# Reshaping a minibinder against an elongation factor EFG domain

The surface this binder covers is made of several strands, the helices beside them and a short loop, with many nonpolar side chains among them. It belongs to an elongation factor EFG domain-containing protein from Candidatus Acetothermia bacterium. All structures and binding outcomes here are computer predictions, not measurements.

Target sequence: MGFREACRQAGMQLLEPLMSVEVTAPEEYTGPITGSLCGKRGRIQGMDARGGSTVLQAFVPLAEMFGYASELRSLTSGRGAFTMHFEHYQAVPFALAEEIVARLREKP

Starting minibinder, 87 residues: SAYARGGAAGPFTVLRPKGSPDLQRAILRANAEALARAIGPEEIEMLENFVRSLREEARRTSDPEERRLLEHLIEATEYLIRLLRAQ

Structure prediction before any mutation:
């Protein structure tokens, strides 16, 4: 890839925001929520039970969180909620970096 | 993901190290414009929470380079929110 090689030679790399995400829902939804977060390149950090609910903590790239409020509501029949906050930048996976570069080159 | 929806060069990706602060701003602005075409106003609340989180991190960060990147990201996210509200 020409753009990626030029970036590497110039000492450039693409970074994306990583979010610390906390999801709270009734315990029966732990499986579906875990599966959803893992499918979003999420890394589960832990989970804790609190009075019939589960609090699940994960690191998830911001790019994967768009539409998540609606997805979570659907997964949990309206009973799940989440919060998130910025954690740090991390390197974009190589395959996604190539896709991003291709989109930037669409402009003459 | 937002990458897969074709909405952006990546939601708020940055280049590191960069040749110019103006280049970083231009990339983030273009990403905000592309993302505004791919998502709707239903994302504004999440984006507002994201901005608050970024401001908190910027206050805690002691590295001036990291603070500058966070400030550019805040600007781009606020621009995105304005674009979504205008719809």

The binder meets the target with its N-terminal loop, a short strand and parts of its helices. Each variant is made from, and compared with, the parent sequence, meaning the best design so far. Mutations are always in the binder.

## 1. Leu15Arg

Leu15, on the binder's strand, rests against the target's Leu14. According to the prediction, the Leu15Arg variant binds about as well as the parent sequence, which stays in place. The arginine only brushes the target's Met12, Gln13 and Leu14, so close packing at this position seems to matter little.

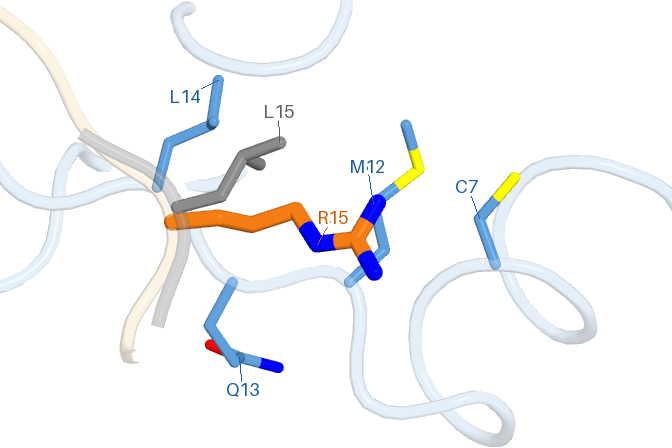
Leu15Arg near the target's Met12, Gln13 and Leu14, with the old side chain gray, the new one orange and target residues blue. In every panel, a dashed line is a polar contact in that particular model; the text goes by what most predictions agree on, which may be fewer bonds.

## 2. Tyr3Asn

Tyr3, in the N-terminal loop, hydrogen-bonds to the target's Glu16 and lies against Ala63, Leu96 and Ile100, while its backbone bonds to Arg103. Applied to this binder, Tyr3Asn is predicted to be detrimental and is dropped.

Asn3 makes no lasting contact, and the binder's Ser1 and Ala2 lose their hold on the target's Glu64 and Ala63. Tyrosine's ring and hydroxyl suit a site that mixes nonpolar and acidic groups, and they probably anchor the whole N-terminus.

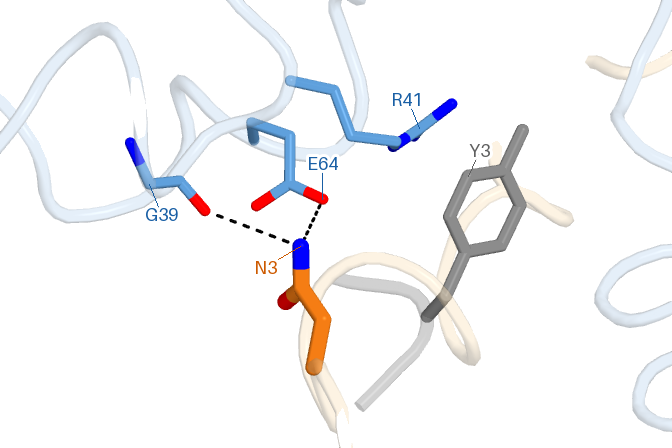
Tyr3Asn, with the old binder laid onto the new pose, and the target's Gly39, Arg41 and Glu64.

## 3. Ala2Gln + Ser53Glu

Ala2 makes a backbone hydrogen bond with the target's Ala63 and touches Phe66. Ser53, in helix 2, sits against the target's His85 and bonds to the backbone of Phe86. Modelling the pair suggests far poorer binding, so the parent sequence stands.

No reliable bound arrangement emerges. Both mutations put longer side chains where small ones fit closely, so crowding is plausible, but either could be responsible.

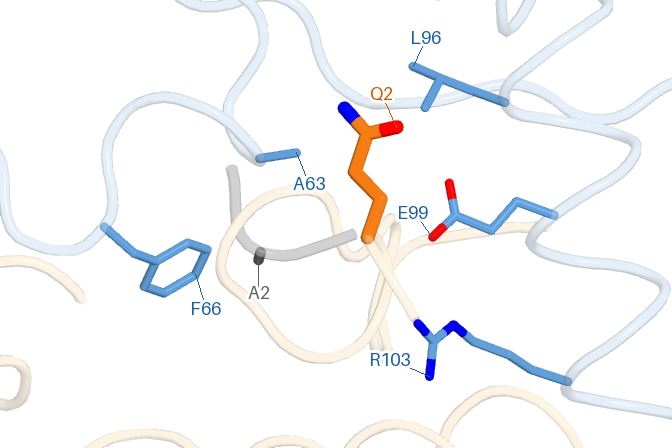
Ala2Gln, laid onto the earlier design's pose, near the target's Ala63, Phe66, Leu96, Glu99 and Arg103.

## 4. Ser1Tyr + Leu47Pro

Ser1 touches the target's Glu64, and Leu47, in helix 2, leans on the target's Phe66. Introducing Ser1Tyr + Leu47Pro is expected to lower binding sharply, and neither mutation is kept.

The complex cannot be modelled with confidence. Proline lacks the backbone NH that a helix needs, which makes it the likelier cause, though it is not tested alone.

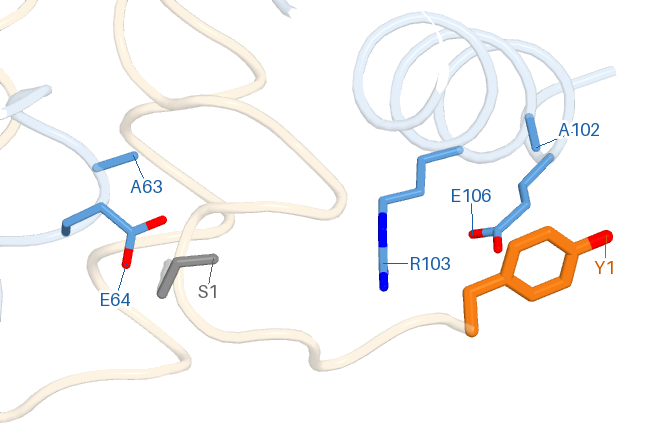
Ser1Tyr, laid onto the earlier design's pose, near the target's Ala63, Glu64, Arg103 and Glu106.

## 5. Met46Phe

Met46 reaches from helix 2 to the target's Met65, Phe66 and Met84. Bearing Met46Phe, the binder is predicted to bind much less strongly, so methionine stays.

Phe46 keeps those partners and adds the target's Leu62, while the binder's Pro17 loses touch with the target's Gly11. The contacts alone do not explain so large a drop. The rigid ring may fit poorly where a flexible chain can settle.

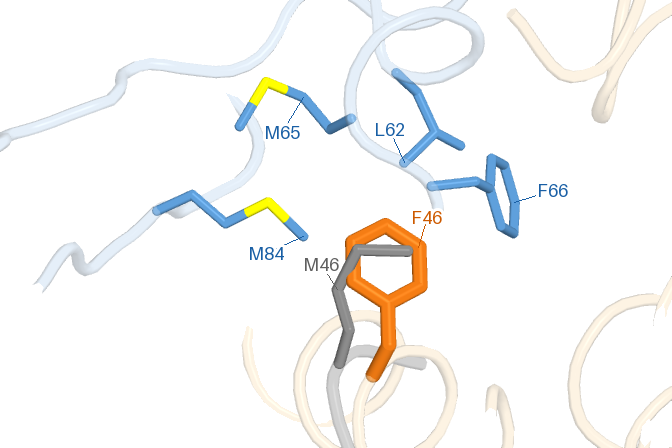
Met46Phe among the target's Leu62, Met65, Phe66 and Met84.

## 6. Asp22Ala + His72Leu

Neither Asp22, in helix 1, nor His72, in helix 3, makes steady contact with the target. According to the prediction, this variant binds worse than the parent sequence, and it is set aside. The new residues also stay clear of the target, so any effect is presumably indirect, perhaps through the binder's own fold.

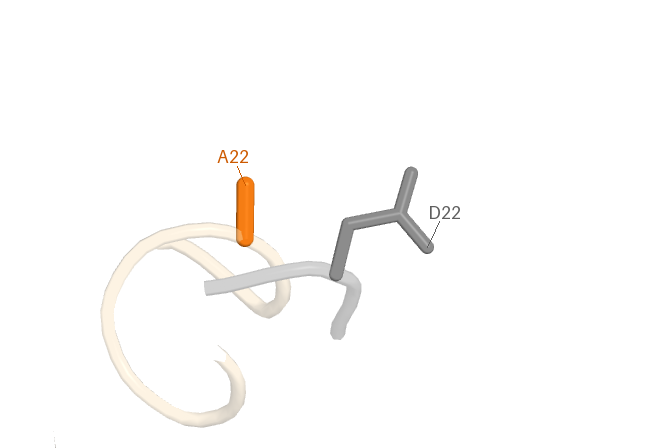
Asp22Ala, with no target residue near enough to draw.

## 7. Met46Asp

This variant returns to Met46 and its contacts with the target's Met65, Phe66 and Met84. Met46Asp is predicted to be highly detrimental and is not carried forward.

No dependable pose is found. Burying a short, charged side chain among nonpolar ones would sacrifice packing and strip the charge of its water. Together with the phenylalanine result, this suggests the site is selective for both shape and nonpolar character.

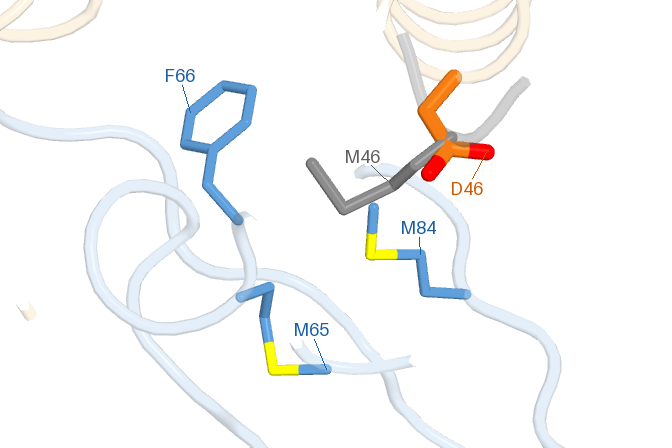
Met46Asp beside the target's Met65, Phe66 and Met84.

## 8. Phe12Trp + Glu57Asp

Phe12, in the loop before the strand, touches the target's Leu62, and Glu57, in helix 2, lies along the target's Phe86. Modelling suggests far poorer binding for this variant, leaving the parent sequence unchanged.

Trp12 contacts the target's Pro17, Leu62 and Phe66 and makes a backbone bond to Tyr89. However, the binder's Ala2 and Ala9 lose their packing, and the shorter Asp57 no longer holds on to the target. The larger ring may displace the N-terminal loop, but the two mutations' effects cannot be separated.

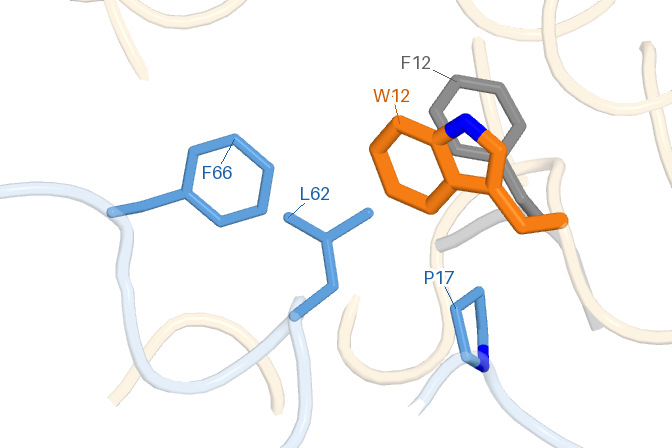
Phe12Trp beside the target's Pro17, Leu62 and Phe66.

## 9. Glu43Leu + Ser53Glu

Glu43, in helix 2, touches the target's Phe66 and hydrogen-bonds to the backbone of Gly67. Ser53 bonds to the backbone of the target's Phe86. Introducing both mutations is expected to lower binding greatly, and the variant is discarded.

The prediction yields no trustworthy complex. Leucine's side chain cannot form a hydrogen bond, and glutamate may be too long for serine's place. Ser53Glu now features in two large losses, though never alone.

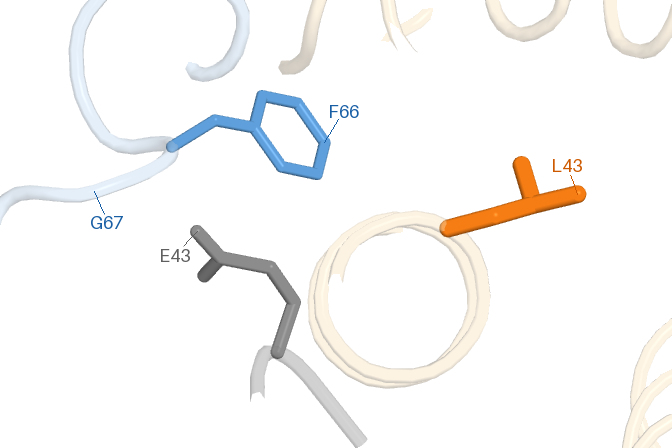
Glu43Leu, laid onto the earlier design's pose, beside the target's Phe66 and Gly67.

## 10. Glu43Asp + Glu57Arg

Glu43 meets the target's Phe66 and Gly67, while Glu57 touches the target's Phe86 without a hydrogen bond. Bearing these substitutions, the binder is predicted to bind more strongly, and the variant becomes the parent sequence.

Asp43 preserves both contacts with a shorter acidic side chain. Arg57 still lies along Phe86 and adds a hydrogen bond to the backbone of the target's Glu87, as a long hydrogen-bond donor is well suited to do. The binder's Arg16 also gains a bond to the target's Gln13. These additions may explain the gain, but neither mutation can be credited alone.

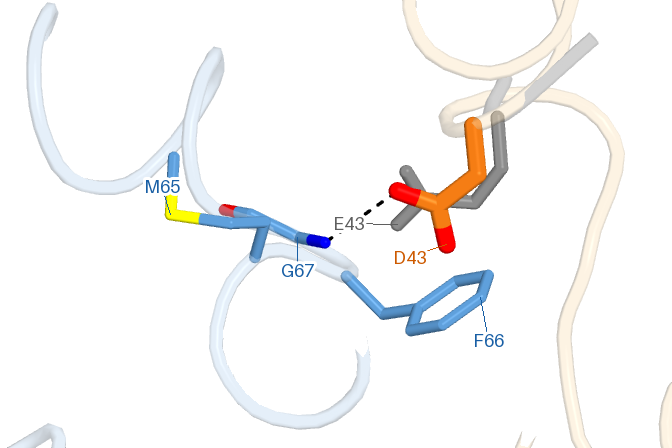
Glu43Asp beside the target's Met65, Phe66 and Gly67.

## 11. Ser53Gly + Glu56Phe

Ser53 engages the target's His85 and Phe86, whereas Glu56, one turn along helix 2, only grazes His85. According to the prediction, this variant binds worse than the parent sequence and is not kept.

Neither new residue holds a contact, and the added bond from the binder's Arg16 to the target's Gln13 disappears. Glycine removes serine's hydroxyl and tends to loosen helices, a plausible cause, although Phe56 may contribute.

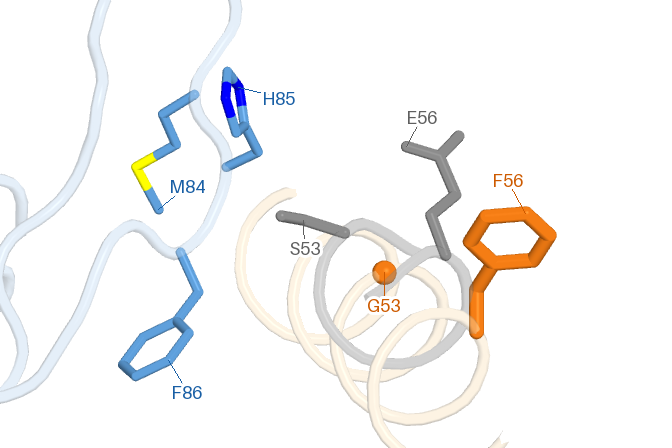
Ser53Gly + Glu56Phe near the target's Met84, His85 and Phe86.

## 12. Arg16Tyr + Arg37Lys

Arg16, on the strand, bonds to the target's Gln13 through both backbone and side chain, and touches the target's Leu15. Arg37, in helix 1, lies near the similarly charged Lys107 of the target. The pair is predicted to be neutral for binding, so the parent sequence remains.

Tyr16 retains the backbone bond and the Leu15 contact, and Lys37 has no regular partner. The strand seems to depend more on backbone pairing than on arginine's extra bond.

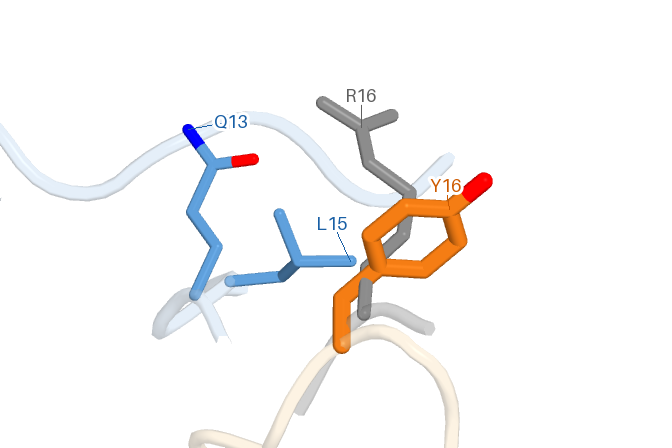
Arg16Tyr beside the target's Gln13 and Leu15.

## 13. Asn31Gln

Asn31, in helix 1, has no steady contact with the target. Modelling Asn31Gln suggests better binding, and it joins the parent sequence.

Gln31 also stays out of contact, although the binder's Thr13 now touches the target's Leu14. Glutamine favors helices more than asparagine does, so a steadier fold is a possible explanation.

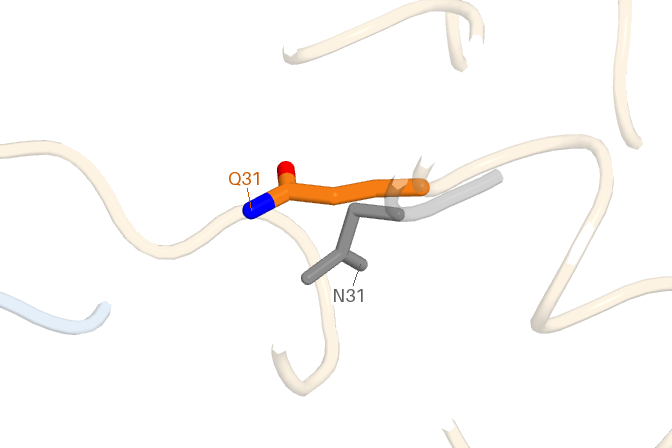
Asn31Gln, with no target residue within drawing range.

## 14. Arg16Asn + Met46Leu

Arg16 pairs with the backbone of the target's Gln13 and touches its Leu15, while Met46 sits among the target's Met65, Phe66 and Met84. Introducing this pair is expected to leave binding essentially intact, and the parent sequence is retained.

Asn16 loses the Leu15 contact but keeps the backbone bond. Leu46 meets all three of methionine's partners. Unlike phenylalanine or aspartate, it is both nonpolar and close to methionine in size, which probably explains why it is tolerated.

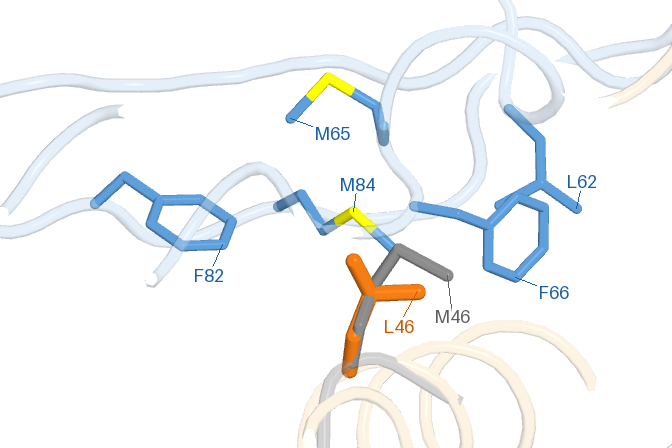
Met46Leu among the target's Leu62, Met65, Phe66, Phe82 and Met84.

## 15. His72Asp + Tyr79Arg

His72 and Tyr79 both lie in helix 3, without lasting target contacts. Bearing these substitutions, the binder is predicted to bind more strongly, and both are carried forward.

Neither new residue engages the target, though the binder's Phe50 gains contact with the target's Met84. Charged side chains may suit this part of the helix, but the contacts give no clear cause or way to divide the credit.

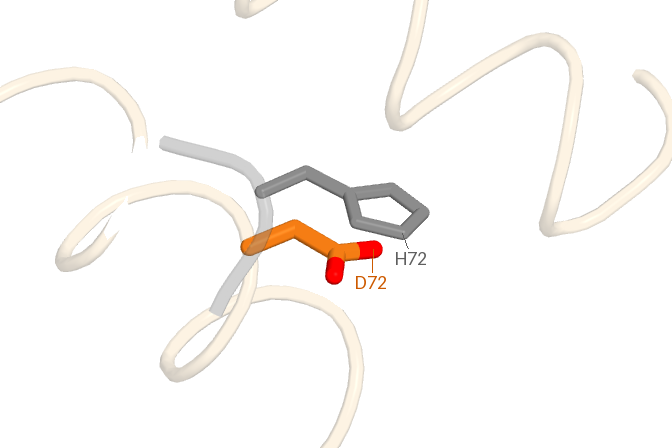
His72Asp, with no target residue close enough to show.

## 16. Ile39Leu

Ile39, in the loop before helix 2, rests on the target's Phe66. According to the prediction, the Ile39Leu variant binds worse than the parent sequence, so isoleucine stays. Leu39 still touches Phe66, which leaves the loss unexplained, though isoleucine's branching near the backbone may shape the loop better.

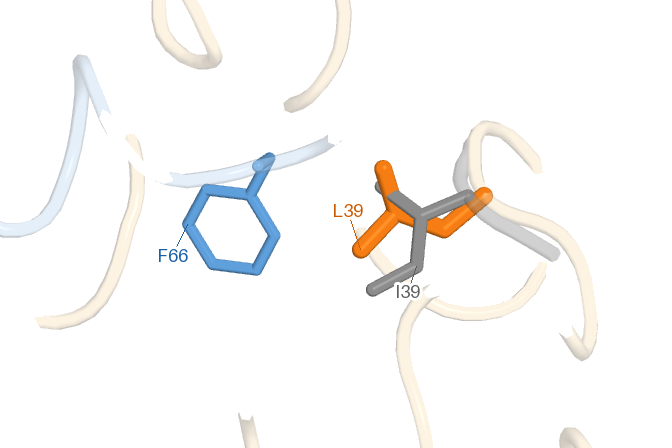
Ile39Leu beside the target's Phe66.

## The best design

The best design is variant 15, carrying Asn31Gln + Glu43Asp + Glu57Arg + His72Asp + Tyr79Arg. It is predicted to bind far better than the starting design, with a confidently modelled interface.

Final sequence: SAYARGGAAGPFTVLRPKGSPDLQRAILRAQAEALARAIGPEDIEMLENFVRSLRERARRTSDPEERRLLEDLIEATERLIRLLRAQ

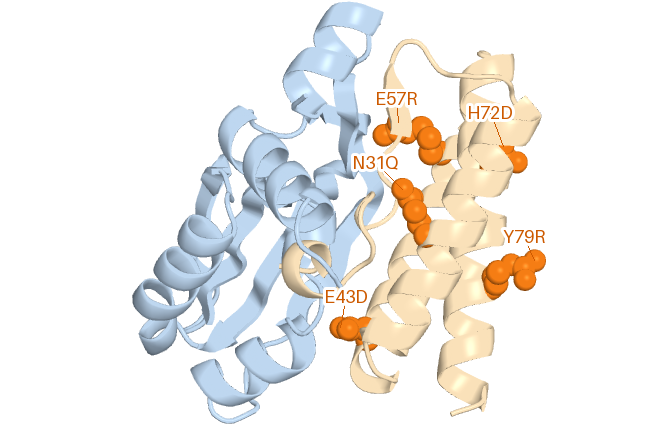
The final complex, with the target pale blue, the binder pale orange and the side chains that differ from the start as orange spheres.

## What this target wants

The predictions favor nonpolar cover for two of the target's aromatic residues. Phe66 is surrounded by the binder's Ala2, Pro11, Ile39, Met46 and Leu47, and Phe86 by Phe50, Leu54 and Leu70. Binder position 46 appears to need a medium-sized aliphatic side chain, methionine or leucine. The modelled interface also favors tyrosine at position 3 and isoleucine at 39.

Around this core, the favored designs hydrogen-bond to the target's backbone: an acid at binder position 43 to Gly67, serine at 53 to Phe86, and arginine at 57 to Phe86 and Glu87. The binder's Val14 and Arg16 pair backbone to backbone with the target's Leu15 and Gln13, leaving some freedom in the side chains at binder positions 15 and 16.

The predictions disfavor phenylalanine or aspartate at 46 and asparagine at 3. On the weaker evidence of paired mutations, they also argue against proline in helix 2, replacing Ser53, and enlarging Ala2 or Phe12. Extra contacts do not guarantee better predicted binding, and positions away from the target, such as 31, can still shift it.